Substitutions in a nanobody against an aldehyde-activating protein

Target, an aldehyde-activating protein from Pseudomonadota: MAFDGSCHCGAVSFTVDADLPTEAVSCNCSICRRNGALLAFFPATAFTLKGGDKLSTYTFNSHKIKHMFCQTCGVEPFAMANAPDGTEMRAINLRAVPASDLDALTLKHFDGASK

Starting nanobody: QVQLVESGGGLVQAGGSLRLSCAVSGRISRSYPIGWFRQAPGKEREFVATIVERYDLRLYADSVKGRFTISRDTAKNMVFLQMNSLKIEDTALYYCAVLASTLLIFLQEPEEYNYWGQGTQVTVSS

A model of the two together, with the target as the first chain:
């Protein structure tokens, strides 16, 4: 039905109107290899945010992906990007979702480093 | 276990319309993408449109945006592609496909889709 996530300190939290994912993307790009994010994607319409004023935004390369970090604890609970047709998407870091069994996720490996 | 049967193809003049149907047998999640792909002779299979019912999410290839509309009737377990303002370059074998994943990435990639129909031919004449 829905699942919740947050940064470590709790200043930033969210709810996704979806079933808890059992799959995630593991990307080897420069930022993902550093923070270990395990990503699942949802349209922005399924995503509800609290504490958005407590986030910092980081972009690099093409500046198309907005990596959102808690200003206090530094955790990246999600990123923002558009689908190719312009649909607003949220990339949820499942490491920020306490209900997720991270060791049980089926990982889809994406070679982001070669892009 | 999941079977897809397309229908509604045929011969139509340029500027005309057709409505393709995909009958889905078996149970699939409302969160799974169901898409249309097409293949012209000598070309690779290409993305046309996909729908994810759970989120009312609809994606279209740039070449068909504004002309084609994807929809779903969950009660009848049917997916439709309304094709308007048809062009000669729309001539292809049209396939319905299901991506058995809730990950919602790579939705335009035919190699990611798990179940495929046999296809229905659309031929657009001048």
């Amino acid at each position: 039905m829905a699942f919740d996530g947050s940064c470590h300190c709790g200043a930033v939290s969210f709810t996704v109107d979806a079933d808890l994912p059992t799959e995630a993307v593991s990307c080897n790009c420069s930022i993902c290899r550093r923070n270990g994010a395990l990503l699942a994607f949802f349209p922005a319409t399924a995503f509800t945010l609290k504490g958005g004023d407590k986030l910092s935004t980081y972009t690099f390369n093409s500046h198309k992906i907005k990596h959102m970090f808690c200003q206090t604890c530094g955790v990246e609970p999600f990123a923002m990007a558009n689908a190719p047709d312009g649909t607003e998407m949220r990339a949820i870091n499942l490491r920020a979702v306490p209900a997720s069994d991270l060791d049980a996720l089926t990982l889809k490996h994406f070679d982001g480093a070669s892009k | 276990q999941v079977q897809l049967v397309e229908s509604g193809g045929g011969l139509v003049q340029a500027g005309g319309s057709l409505r393709l149907s995909c009958a889905v047998s078996g149970r699939i999640s409302r969160s799974y993408p169901i898409g249309w792909f097409r293949q012209a002779p000598g070309k690779e299979r290409e993305f046309v449109a996909t729908i994810v019912e759970r989120y009312d999410l609809r994606l279209y290839a740039d070449s068909v945006k504004g002309r084609f509309t994807i929809s779903r009737d969950t009660a009848k377990n049917m997916v439709f592609l309304q094709m308007n303002s048809l062009k000669i370059e729309d001539t292809a074998l049209y396939y319905c496909a299901v991506l058995a994943s809730t990950l919602l990435i790579f939705l335009q990639e035919p190699e990611e889709y798990n179940y495929w129909g046999q296809g229905t031919q659309v031929t657009v004449s001048s």

The site spanned several target strands and neighbouring loops. The binder's CDR3 lay against target Glu23 to Val25, Ala40, Phe41, Lys108 and Phe110, a largely nonpolar surface with charged groups alongside. Its CDR2 reached target Met1, Asp17, Pro43, Ala46, Asp85 and Thr87.

All structures and binding outcomes here came from a predictive model, not from measurement. Each trial altered the parent, meaning the best binder so far. Numbering is sequential along each chain, not by an antibody scheme, and residues are the binder's unless marked as the target's.

1. The first substitution was Leu104 to Phe in CDR3, where the leucine rested on target Phe41. Predicted affinity fell, and the parent was kept. The ring reached target Phe41, Phe42, Pro43 and Met89, and CDR2 gained polar contacts, but the Thr102 backbone lost its hydrogen bond to target Glu23 and Ile105 left target Val25. The extra bulk probably displaced its neighbours.

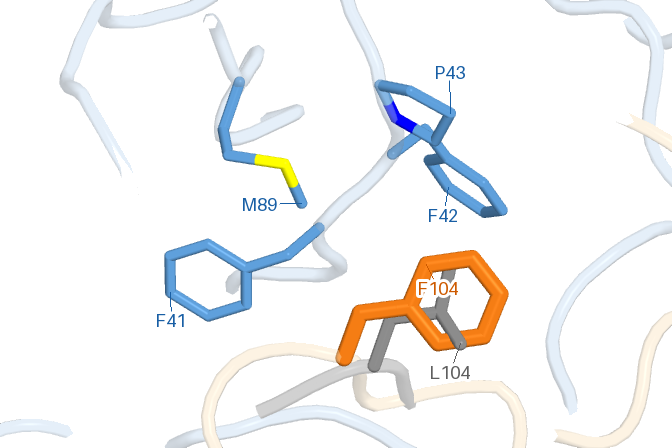
Leu104 to Phe, with the old side chain gray, the new one orange, and target Phe41, Phe42, Pro43 and Met89 blue. Dashes in these pictures mark polar contacts in a single prediction; the text counts only contacts that most of the models share.

2. Leu59 to Tyr in CDR2 was paired with Leu103 to Phe in CDR3. Leu59 had touched target Asp85, while Leu103 sat among target Glu23, Ala24, Val25, Ala40 and Lys108. By the model, this variant was far less likely to bind, and it was dropped. It could not be placed reliably on the target. A ring may have been too large at 103, though either substitution could have been responsible.

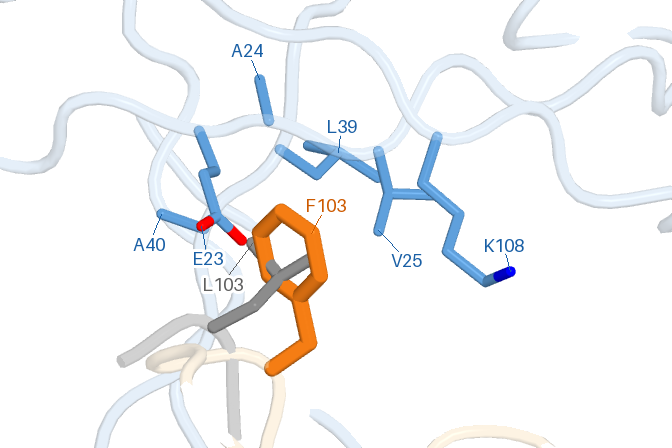
Leu103 to Phe among target Glu23, Ala24, Val25, Ala40 and Lys108.

3. Leu104 to Phe, beside target Phe41, was combined with Glu112 to Lys in CDR3, where the glutamate formed a salt bridge with target Lys108. The pair underperformed the parent in silico and was discarded. The contact shifts of trial 1 recurred, and Lys112 found no lasting partner. Lysine cannot form a salt bridge with another lysine, but any added cost was unclear, since Phe104 alone had also underperformed.

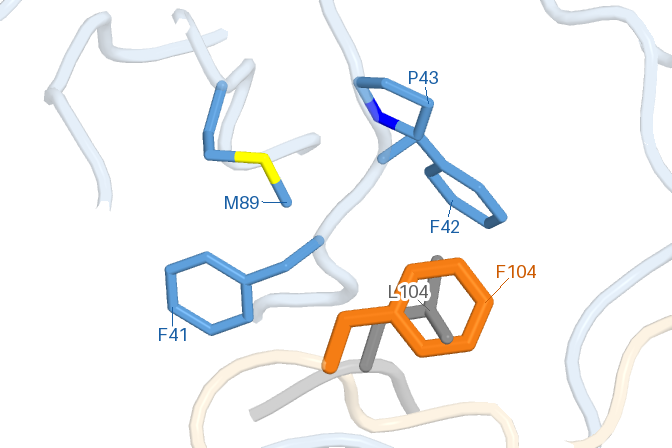
Leu104 to Phe beside target Phe41, Phe42, Pro43 and Met89.

4. Arg54 to Ala and Tyr55 to Leu both altered CDR2. The arginine had formed a salt bridge with target Asp17 and hydrogen bonds to the backbone of target Met1 and Asp17; the tyrosine lay against target Ala18, Pro43 and Ala46. Predicted affinity fell, so the parent stayed. Ala54 made no stable contact, while Leu55 met target Phe42 and Pro43. Losing the arginine's polar network was a plausible cause, though not one tested separately here.

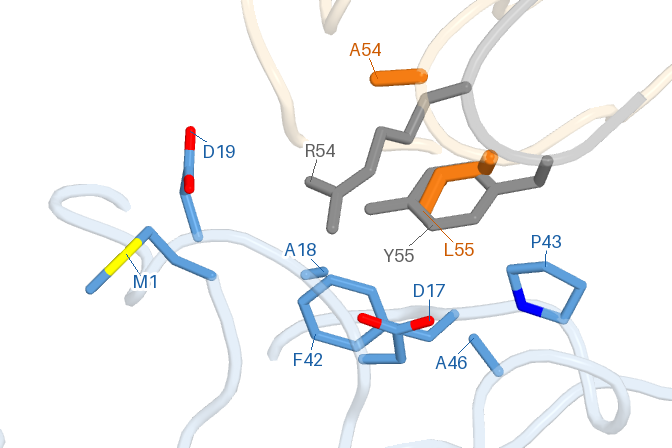
Arg54 to Ala and Tyr55 to Leu near target Met1, Asp17, Phe42 and Pro43.

5. Tyr55 to Ile replaced the ring beside target Pro43, and Ser101 to Leu replaced a CDR3 hydroxyl bonded to target Glu23. The variant underperformed by a wide margin in silico and was set aside. With no dependable binding geometry, contacts could not explain this. Isoleucine lacks a flat packing face and leucine's side chain cannot hydrogen bond, so either might have mattered.

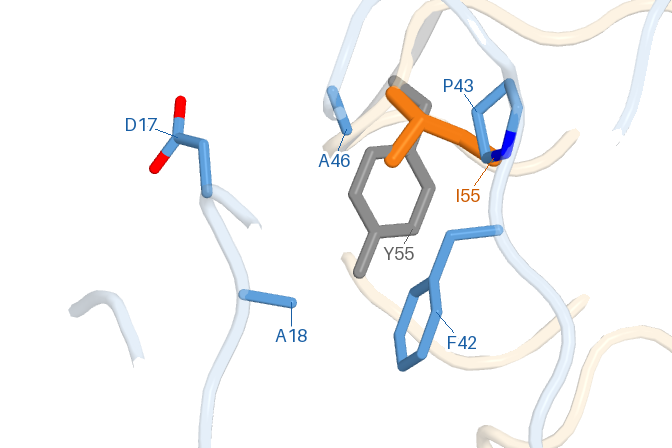
Tyr55 to Ile, overlaid on the parent's pose, near target Ala18, Pro43 and Ala46.

6. Arg54 to Phe and Leu103 to Tyr put rings in place of the partner of target Asp17 and the leucine beside target Val25. Predicted affinity fell sharply, and neither was kept. The model gave no trustworthy arrangement of the complex. Lost charge pairing at 54 and crowding at 103 were both possible causes.

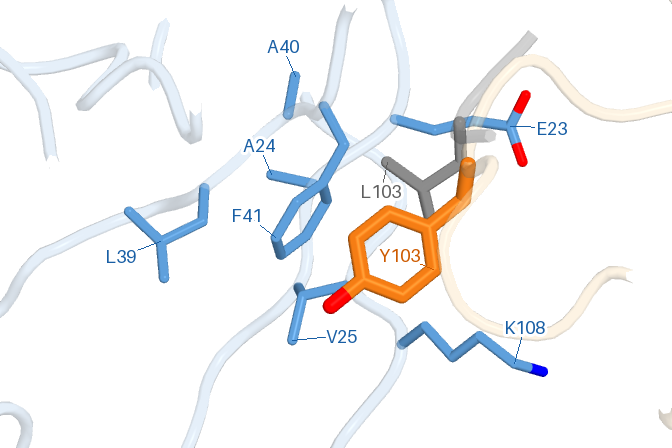
Leu103 to Tyr, overlaid on the parent's pose, among target Glu23, Val25, Ala40 and Lys108.

7. Tyr55 to Trp enlarged the ring facing target Ala18, Pro43 and Ala46. Predicted affinity was essentially unchanged, and the parent remained. Tryptophan kept those contacts, adding target Phe42 and a hydrogen bond to the backbone of target Asp17. However, Leu103 lost target Ala40 and Ile105 lost target Val25, so gains in CDR2 may have been offset in CDR3.

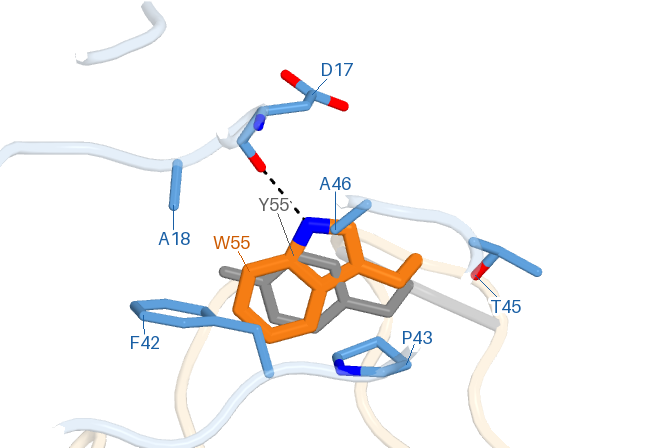
Tyr55 to Trp beside target Asp17, Ala18, Phe42, Pro43 and Ala46.

8. Leu57 to Trp and Arg58 to Pro changed adjacent CDR2 positions. Leu57 had rested on target Thr87, and Arg58 only grazed target Asp85. This variant outperformed the parent in silico and replaced it. Trp57 spread across target Ala83, Thr87 and Met89 and hydrogen bonded to target Asp85 and Thr87, while Pro58 stayed peripheral. An indole offers both a broad face and a hydrogen bond donor, which probably suited this mixed surface, although proline may also have helped by stiffening the loop.

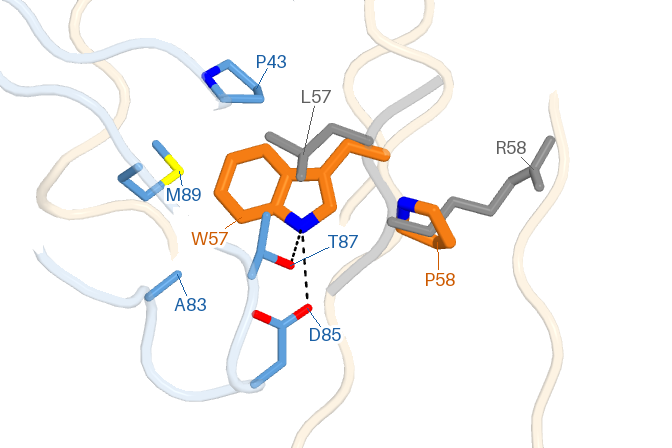
Leu57 to Trp and Arg58 to Pro near target Ala83, Asp85, Thr87 and Met89.

9. Arg54 to Ile was made alone, at the residue bonded to target Asp17 and the backbone of target Met1. Binding became far less likely, by the model, and arginine was retained. Ile54 held no persistent contact. As every variant lacking Arg54 had underperformed, its reach and positive charge seemed important beside this acidic loop.

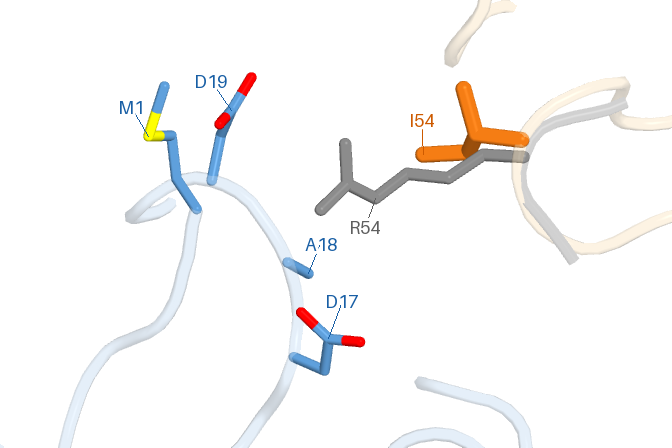
Arg54 to Ile near target Met1, Asp17, Ala18 and Asp19.

10. Leu104 to Phe was repeated in the current parent, where leucine touched target Phe41 and Met89. Predicted affinity fell, leaving the parent in place. The ring settled on target Phe42 instead, and the Thr102 backbone again lost its bond to target Glu23. That recurring loss suggested that a large residue here disturbed the seating of CDR3.

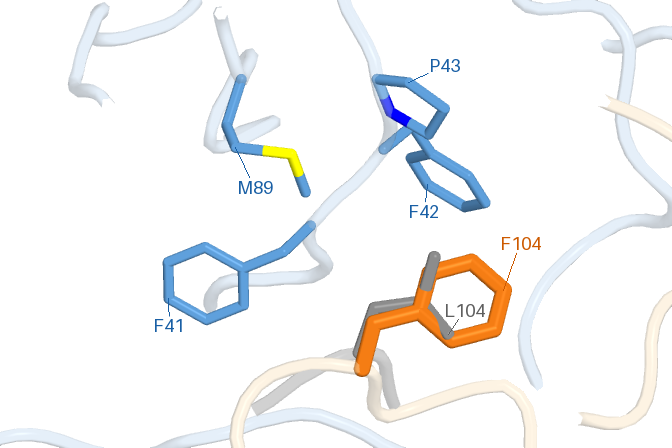
Leu104 to Phe with target Phe41, Phe42, Pro43 and Met89.

11. Trp57 to Val shrank the side chain that engaged target Ala83, Asp85, Thr87 and Met89. The variant greatly underperformed in silico and was dropped. Valine touched only target Pro43 and made neither hydrogen bond. Because Pro58 was still present, this trial showed that the tryptophan itself mattered to the prediction.

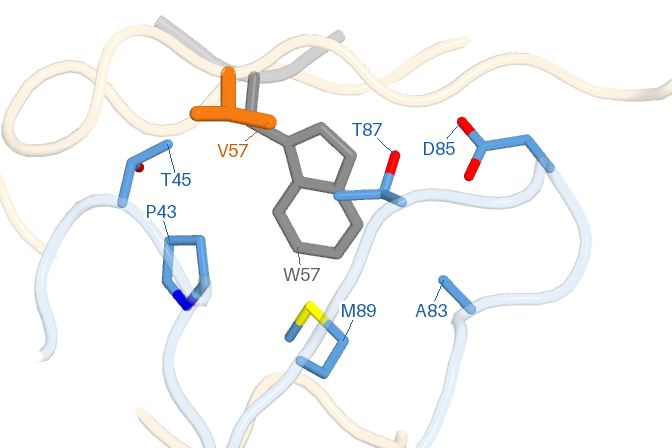
Trp57 to Val near target Pro43, Ala83, Asp85, Thr87 and Met89.

12. Tyr55 to Phe came with Leu103 to Ala. In this parent, Tyr55 touched target Pro43 and Ala46, and Leu103 touched target Glu23, Ala24, Val25 and Lys108. Predicted affinity fell steeply, and the pair was rejected. Phe55 kept the tyrosine's contacts and added target Ala18 and Phe42, whereas Ala103 scarcely reached target Glu23. Lost packing at 103 was the likelier cause.

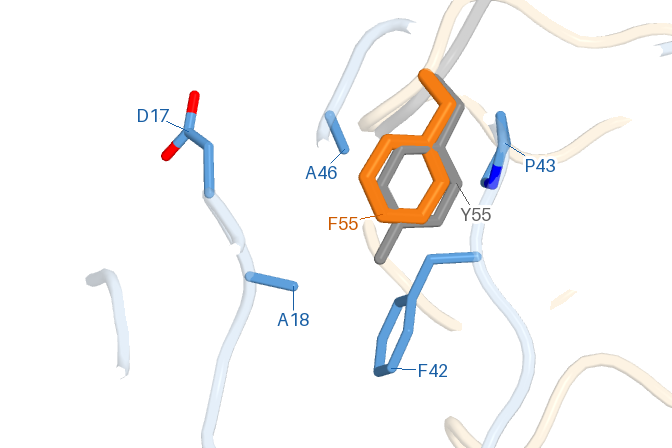
Tyr55 to Phe beside target Ala18, Phe42, Pro43 and Ala46.

13. Tyr55 to Phe, beside target Pro43 and Ala46, was next paired with Leu59 to Ile, beside target Asp85. The model found this variant more likely to bind, and it became the parent. Phe55 again added target Ala18 and Phe42, Ile59 stayed on target Asp85, and Leu104 loosened from target Phe41. A plain ring may have suited the nonpolar patch, but neither substitution was isolated. The contrast with trial 12 further implicated Ala103.

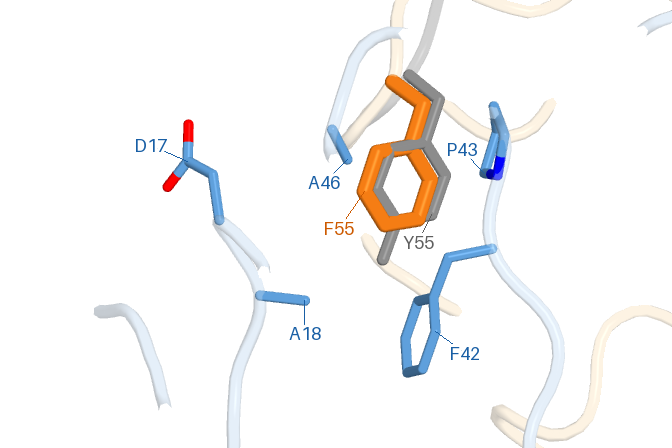
Tyr55 to Phe with target Asp17, Ala18, Phe42, Pro43 and Ala46.

14. Ser101 to Tyr and Phe106 to Trp enlarged two CDR3 residues. The serine had hydrogen bonded to target Glu23, and the phenylalanine lay on target Lys108 and Phe110. The variant underperformed in silico and was not kept. Tyr101 merely leaned on target Glu23, while Trp106 added target Val25. Extra packing may not have repaid the lost hydrogen bond, though the two effects were not separated.

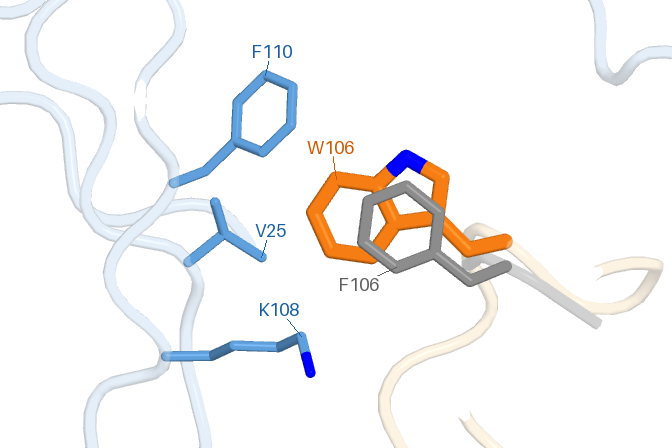
Phe106 to Trp against target Val25, Lys108 and Phe110.

15. Leu104 to Asn put an amide where leucine now only brushed target Phe41, Phe42, Pro43 and Met89. Predicted affinity rose, making this the new parent. Asn104 lay against target Phe41 and hydrogen bonded to its backbone. Leu103 regained target Ala40 and formed a backbone-to-backbone bond with target Phe41, although Trp57 lost target Ala83. The compact amide probably satisfied an exposed strand backbone, which leucine and phenylalanine side chains could not do.

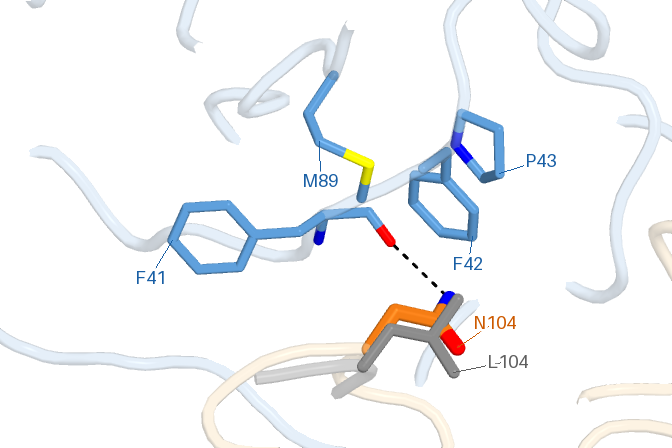
Leu104 to Asn beside target Phe41, Phe42, Pro43 and Met89.

16. Leu103 to Ile was combined with Gln108 to Met, also in CDR3. Leu103 had filled the space around target Val25 and Ala40, while Gln108 skimmed target Pro84 and Asp85. The variant was less likely to bind, by the model, and the parent stood. Met108 settled on target Pro84, but Ile103 lost target Ala40 and the backbone bond to target Phe41, and Asn104 no longer packed against that residue. Branching close to the backbone may have distorted this segment, though Met108 could not be ruled out.

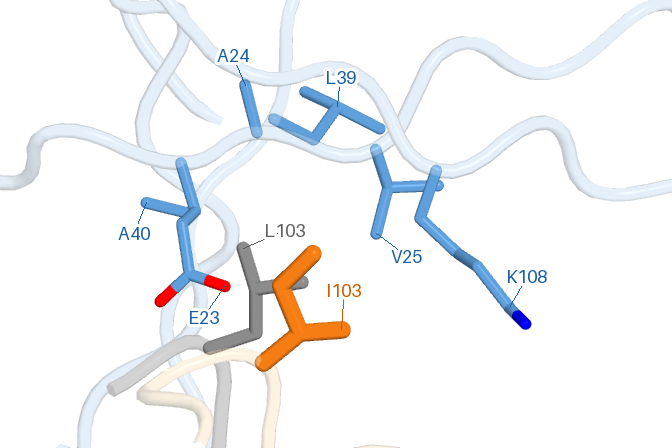
Leu103 to Ile among target Glu23, Ala24, Val25, Ala40 and Lys108.

The best design came from trial 15 and carried Tyr55 to Phe, Leu57 to Trp, Arg58 to Pro, Leu59 to Ile and Leu104 to Asn. It far outperformed the starting nanobody in silico, with a confidently modelled interface.

Final nanobody: QVQLVESGGGLVQAGGSLRLSCAVSGRISRSYPIGWFRQAPGKEREFVATIVERFDWPIYADSVKGRFTISRDTAKNMVFLQMNSLKIEDTALYYCAVLASTLNIFLQEPEEYNYWGQGTQVTVSS

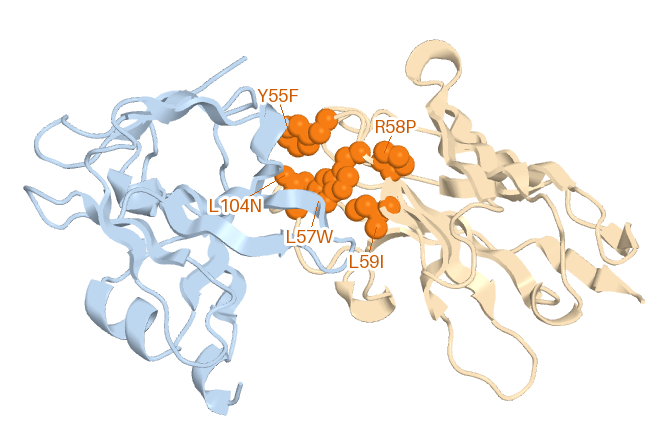
The final complex, with the target pale blue, the binder pale orange and the substituted side chains as orange spheres.

In CDR2, the predictions favored arginine at 54 to pair with target Asp17, an aromatic ring at 55 over target Phe42 and Pro43, and tryptophan at 57 to combine packing with hydrogen bonds to target Asp85 and Thr87. Pro58 and Ile59 were compatible with this arrangement, but their separate value was unknown.

In CDR3, they favored leucine at 103 against target Val25 and Ala40, and a small amide at 104 for the backbone of target Phe41. Ser101 bonded to target Glu23, Phe106 on target Phe110 and Glu112 paired with target Lys108 were retained on less direct evidence. The predictions argued against a nonpolar residue at 54, a small one at 57 and a bulky ring at 104, and, from paired substitutions only, against changing the size or branching of Leu103. Added bulk was generally disfavored when it cost an existing hydrogen bond.